Exploring a nanobody's interface with YoeB

The starting design is a 122-residue nanobody that rests against YoeB, a putative mRNA interferase from Leptotrichia trevisanii, using both its loops and its framework. All structures here are predicted, and each verdict on binding is computed from them rather than measured.

Target sequence: MNINWNNKAWKEYVEWQSKDKKIVKKINEIIKDIQRNGNEGLNKSETLRHGLSGYWSRRITDRHRFIYKLTENEIVIIACANHYK

Starting nanobody: EVQLQASGGGFVQPGGSLRLSCAASGSNFGVYPVGWFRQAPGKEREFVSAIRGFPSGSSYYADSVKGRFTISRDNSKNTVYLQMNSLRAEDTATYYCAPLFIFSGEPDYDYWGQGTQVTVSS

Predicted structure:
């Protein structure tokens, strides 16, 4: 299954590599779980409301979310920091 | 399973240059983002640079190496490169390369091979 980062999410992910290794570890666990279990994995996935229909959210921390779309062959990641709006 | 091997380290004077290689065995290397990391004795491993896979390999650099290091990839050779210019003593470390999201747990230095030693000394 391919991993497709939009530019914003890619920037957030590589910044975490320098800022907080625990966040990187959690993001990597989320990706691995999605690859294995899709939206029905061990962590709860929720559809986003208001303007991002078709996207799913996983919790990284209280403040940070992993936002993605799952297709047949691809995980499209659009955010992995912050949780405003 | 993807296995990566870093090579190209050596001894170099301050201000000099080296080019490291990260060669992959296995399939699907071109789709994975690859990162370079380094570890000096007695210090934690630190992130150096990363490059995205398909469709276009955008790059990212830690602040300590911006403007001096350039990451690139050649998918025909399944290899990522780190061109290190204007080297300084603080760049002395063992350098490792890895696919970024394989580290779903603790870093596993033995899993990624021995790395390649870069020593910047007069």

Numbering runs sequentially along each chain, without an antibody scheme. The nanobody's P33 (CDR1), A50 and R52 (both CDR2) gather around the target's helical W10. From the framework, F47 meets target Q17, Y60 meets V14 and E15, and E44 and R45 hold K21. In CDR3, L100 lies against target W10 and Y13, F101 covers I3, N28 and I31, and the backbone of F103 hydrogen-bonds to N28.

All mutations are in the nanobody. Each design is built on, and compared with, the best so far, called the working design.

What does R52Y do in CDR2? It brings a large predicted loss. Arginine hydrogen-bonds to the target's N7 and the backbone of W5 while lying against W10. The tyrosine design has no reliable pose to inspect, but a stiff ring probably cannot reproduce arginine's reach and bonding.

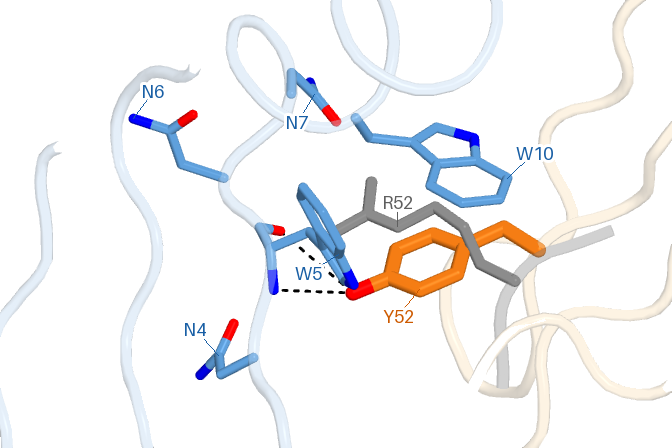
R52Y near target W5, N7 and W10, with the old side chain gray, the new one orange and the target blue. The close-ups each come from a single predicted structure, whose polar contacts are dashed; the text goes by what most predictions agree on, which may be fewer bonds.

How about F101P in CDR3? The predicted gain is large. Proline keeps phenylalanine's contacts with target I3, N28 and I31. Next door, the backbone of I102 gains a hydrogen bond to N28 and F103 settles against I31 and K32, although L100 loses its W10 contact and its hydrogen bond to Y13. Proline restricts the backbone, which may hold the loop in a shape that suits this surface. F101P joins the working design.

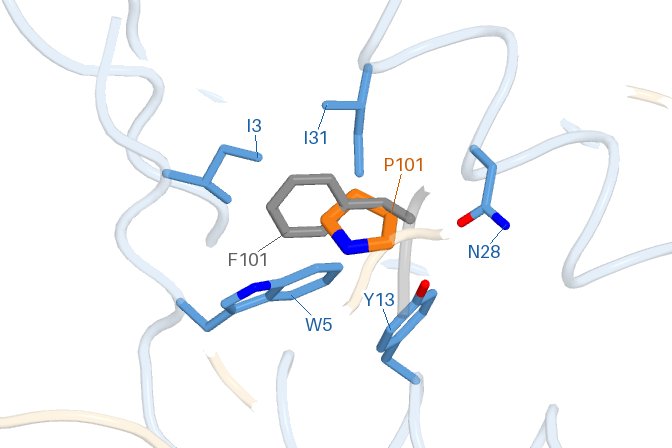
F101P beside target I3, N28 and I31.

What happens with S58Q and L100H together? The result is a large predicted loss. In the working design, S58 of CDR2 only grazes target W10, and L100 rests on Y13. The new design cannot be placed with confidence. Histidine may be too polar for leucine's spot, but the two mutations cannot be judged separately.

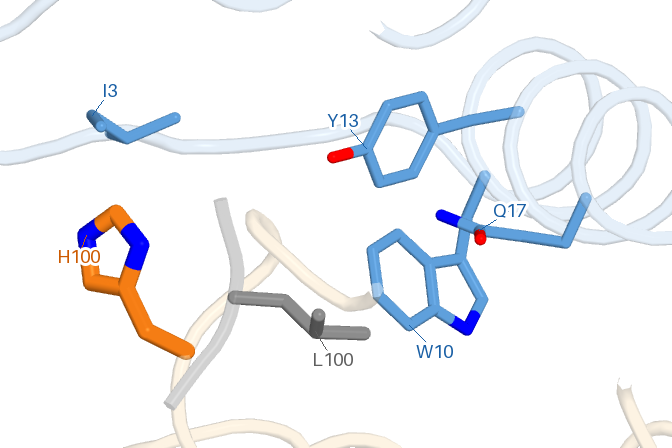
L100H near target W10, Y13 and Q17.

And two tyrosines, L100Y and F103Y? They give a large predicted loss, with no dependable pose. The original side chains lie against target Y13 and against I31 and K32, respectively. Added bulk or hydroxyl groups could disturb either site.

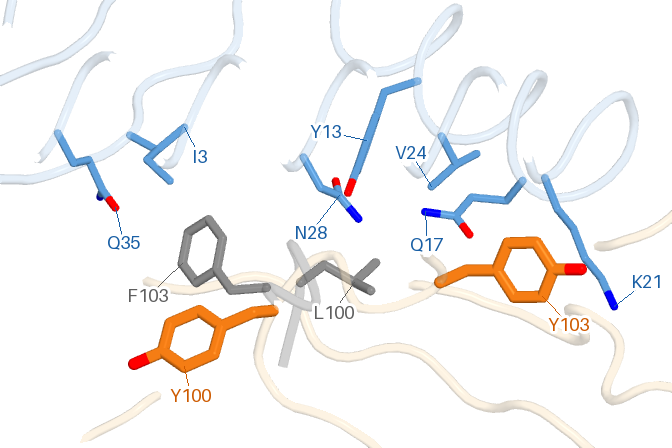
L100Y and F103Y laid onto the earlier pose, near target Y13, Q17, N28 and Q35.

How does F103W fare with G105D? This is a predicted loss. Phenylalanine sits against target I31 and K32, whereas the larger tryptophan only brushes K32. Position 105 has no lasting contact either way, though replacing glycine could restrict the loop.

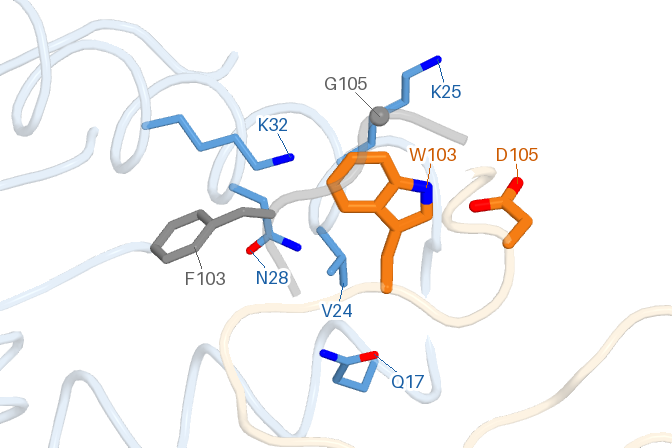
F103W and G105D near target K25, N28 and K32, with the old binder laid onto the new pose.

What does L100V do on its own? It causes a large predicted loss. Valine still meets target Y13, and R52 even adds packing against N7, so the contacts do not explain the drop. Valine is shorter and branches nearer the backbone, so leucine's exact shape may matter.

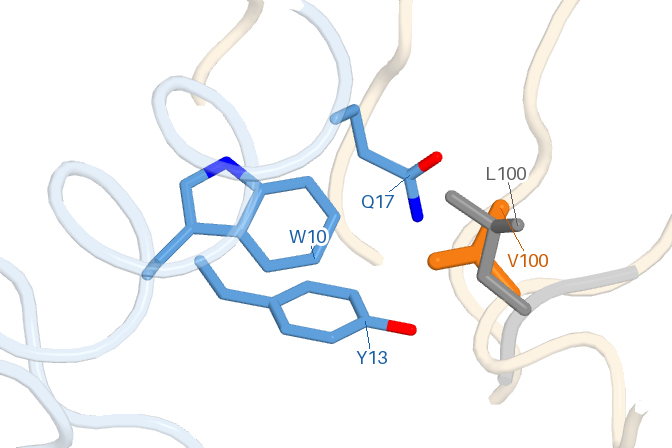
L100V beside target W10, Y13 and Q17.

What is the effect of F103L? Predicted binding is about unchanged. Leucine keeps the contact with target I31 but gives up K32, and L100 eases off Y13. An aromatic ring seems dispensable here if a suitable hydrophobic group takes its place. The working design keeps phenylalanine.

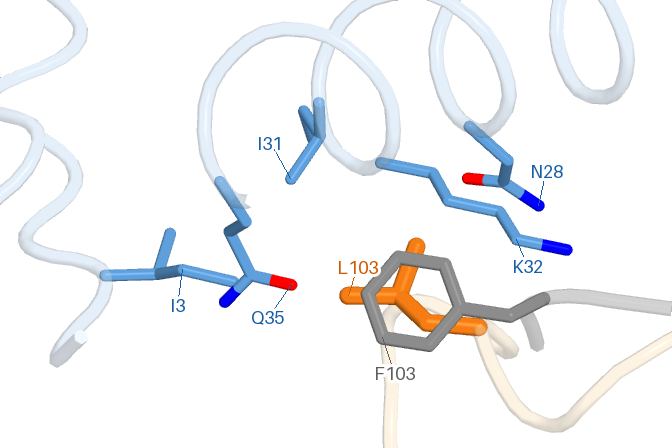
F103L near target I31 and K32.

Where do S58R and I102V lead? To a predicted loss. Arginine only skims target N7 and W10, adding little to serine's faint contact. With valine at 102, the backbone hydrogen bond to N28 disappears. Either mutation could be responsible.

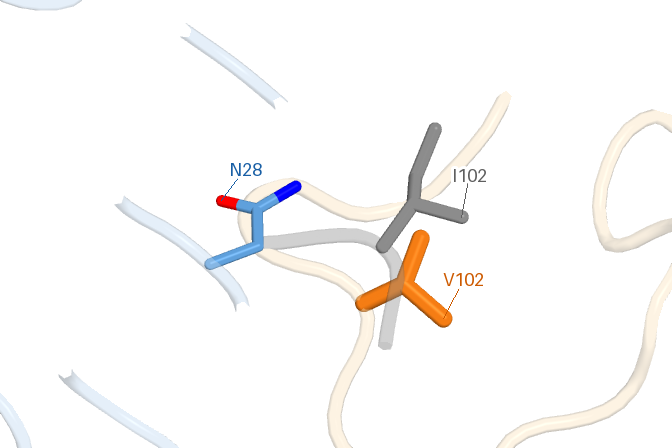
I102V beside target N28.

What about S56Q with I102N? The pair yields a predicted gain. In CDR2, glutamine just reaches target N7, where serine had no lasting contact. Asparagine at 102 touches N28 lightly, without the earlier backbone hydrogen bond. F103 now also rests on N28, while L100 loosens from Y13. These small shifts offer no clear explanation, and neither mutation can take the credit alone. Both enter the working design.

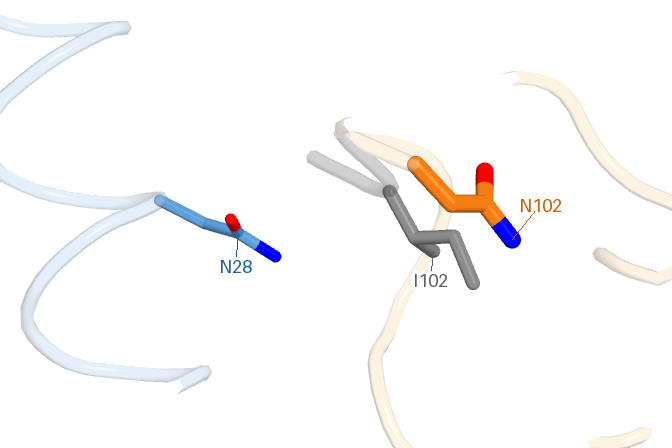
I102N beside target N28.

How does P101G compare? It shows a large predicted loss. In the updated working design, proline lies against target I3. Glycine loses that contact and makes a backbone hydrogen bond to Y13, while F103 comes away from I31. A looser loop with less nonpolar surface is a plausible cause.

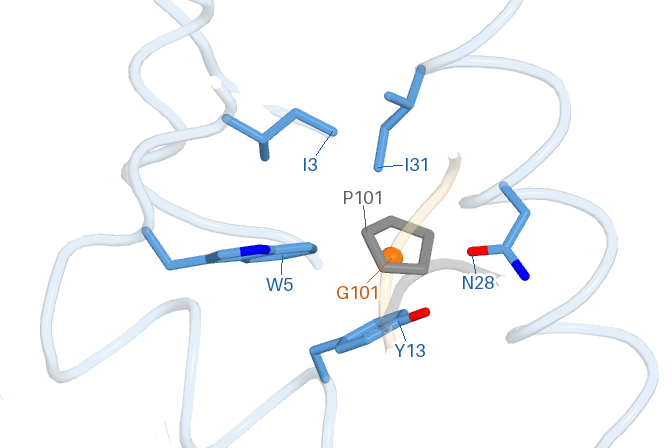
P101G near target I3, Y13 and I31.

And P101R at the same position? This too is a large predicted loss, and no trustworthy pose emerges. A long, charged side chain is probably a poor substitute for proline's compact ring beside the target's nonpolar I3.

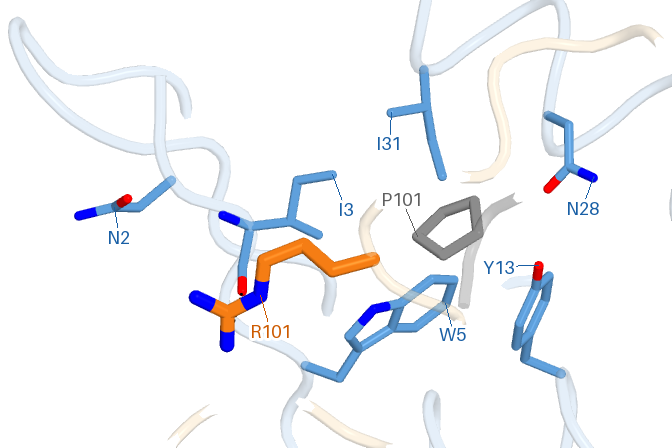
P101R near target I3, W5, Y13 and I31.

What comes of R52S with F103M? A predicted loss follows. Serine still meets target W10 but lacks arginine's hydrogen bonds to W5 and N7, although S58 picks one up to W10. Methionine keeps I31 and K32 and adds a backbone hydrogen bond to K32, but loses N28. The missing arginine bonds are a reasonable suspect, though the pairing leaves this open.

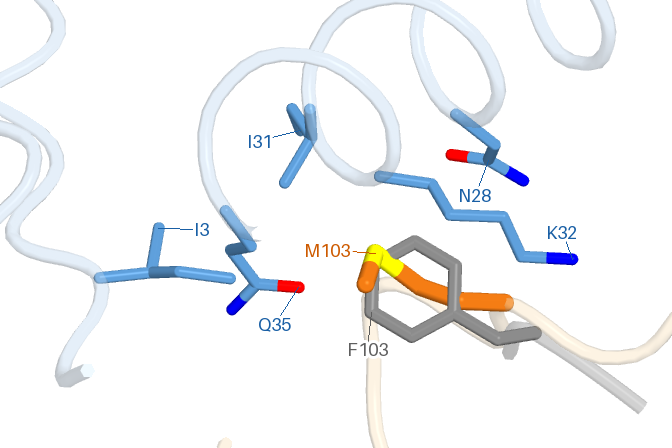
F103M near target N28, I31 and K32.

What does A50K change? It produces a large predicted loss. Alanine's methyl group sits directly against target W10, and the lysine design finds no convincing pose. There is probably too little room for a long, charged side chain.

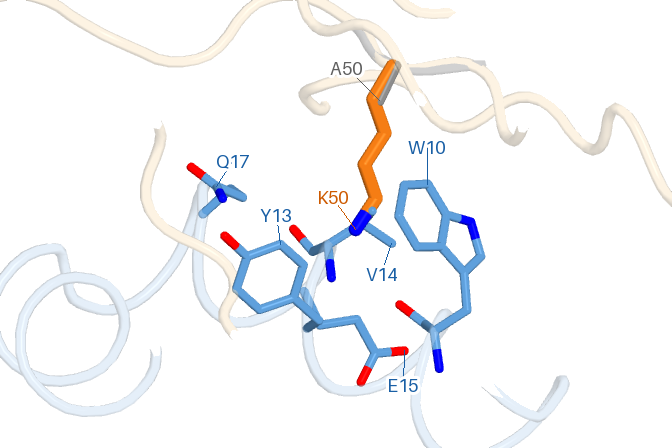
A50K laid onto the earlier pose, near target W10, Y13 and V14.

How does CDR3 take E106L? Predicted binding stays about level. Glutamate has no persistent contact, while leucine lies against target N28, E29 and K32. These residues are all polar, so covering them with a hydrophobic group may earn little. E106 stays.

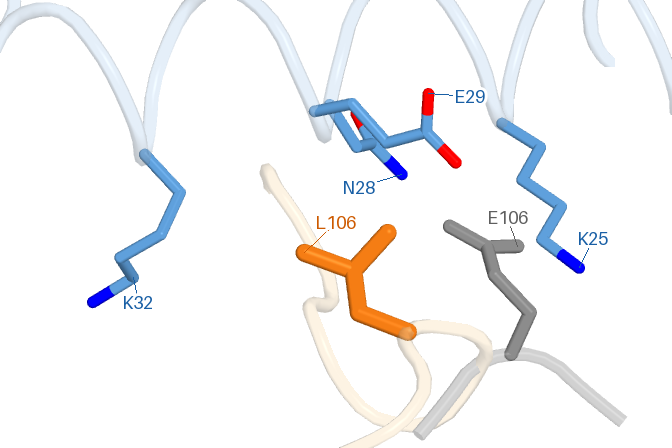
E106L near target N28, E29 and K32, with the old binder laid onto the new pose.

What if L100G accompanies E106D? The model gives a large predicted loss. Leucine's light touches on target W10, Y13 and Q17 vanish, aspartate only grazes K25, and the pose shifts. F47 gains target V14, N102 gains Y13 and the backbone of P101 bonds to W5, but A50 leaves W10 and F103 leaves N28 and I31. Leucine may help position the loop, though this pair cannot establish that.

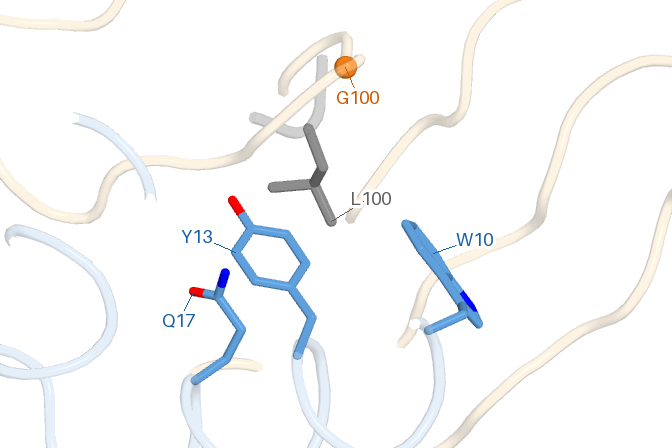
L100G near target W10, Y13 and Q17.

How do P101E and E106S work together? They amount to a large predicted loss. Glutamate at 101 keeps the contact with target I3 and hydrogen-bonds to W5, and L100 regains its backbone bond to Y13, but F103 loses K32. Position 106 has no lasting contact before or after. The new bonds may not repay the cost of losing proline's rigidity and placing a charge beside I3.

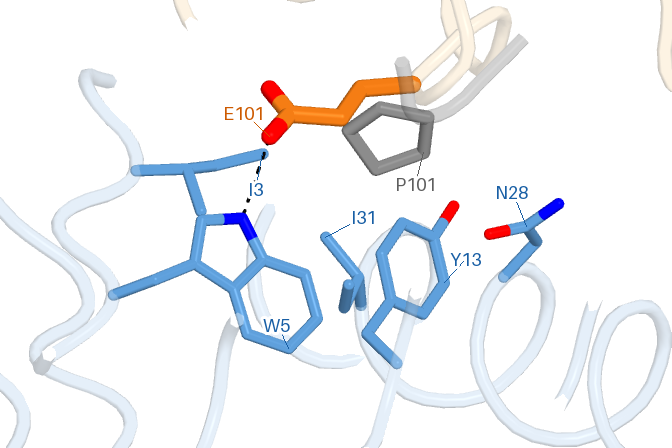
P101E near target I3, W5 and Y13.

What about combining R52L and F103Q? The outcome is a large predicted loss. Leucine lies against target W5 and W10, but its side chain cannot supply arginine's hydrogen bonds. Glutamine merely brushes K32 and Q35, where phenylalanine covered N28, I31 and K32. A polar site becomes greasy and a greasy one polar, and both changes may contribute.

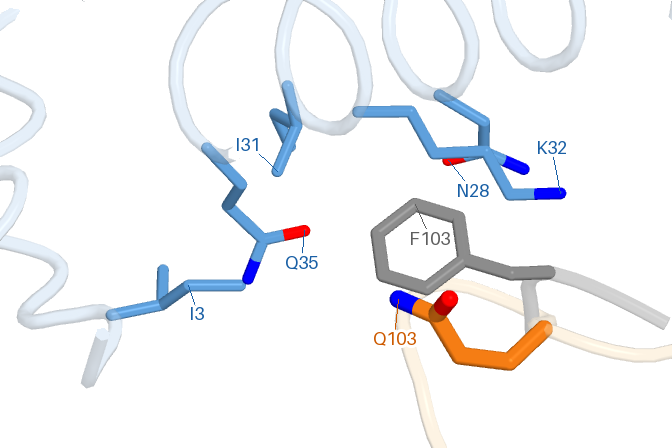
F103Q near target I31, K32 and Q35.

The best design overall carries S56Q, F101P and I102N. It represents a large predicted gain over the start, and its modelled interface is moderately confident.

Final nanobody: EVQLQASGGGFVQPGGSLRLSCAASGSNFGVYPVGWFRQAPGKEREFVSAIRGFPQGSSYYADSVKGRFTISRDNSKNTVYLQMNSLRAEDTATYYCAPLPNFSGEPDYDYWGQGTQVTVSS

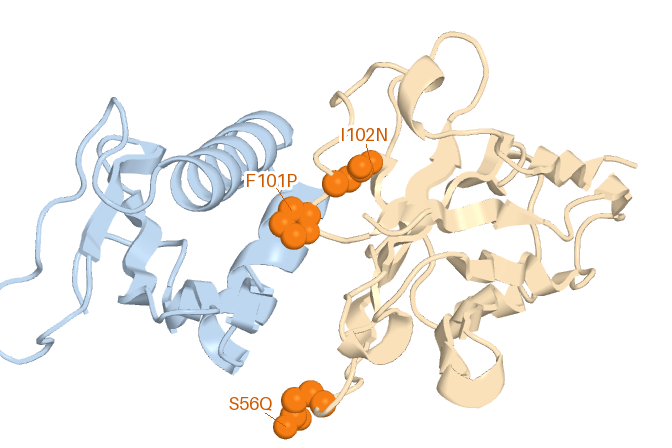
The final complex, with the target pale blue, the nanobody pale orange and side chains that differ from the start shown as orange spheres.

So what does this target want? The predictions favor surrounding its W10 with the nanobody's P33, a small residue at 50 and arginine at 52, which also hydrogen-bonds to W5 and N7. The framework adds F37 and F47 against target Q17, Y60 against V14 and E15, and a salt bridge from E44 and backbone hydrogen bond from R45 to K21. Those framework positions and P33 are never varied, so their preferences remain untested.

In CDR3, the predictions favor proline at 101 against target I3 and a moderately sized hydrophobic residue at 103, phenylalanine or leucine, against I31. Leucine at 100 is worth keeping despite its light contacts, since every design replacing it shows a large predicted loss. Glutamine at 56 and asparagine at 102 are supported only as a pair.

The predictions argue against lysine at 50, replacing R52, and glycine or a charge at 101. Larger or polar residues at 103 also look risky, though they appear only alongside other mutations. Extra contacts, as at 106, do not by themselves improve predicted binding.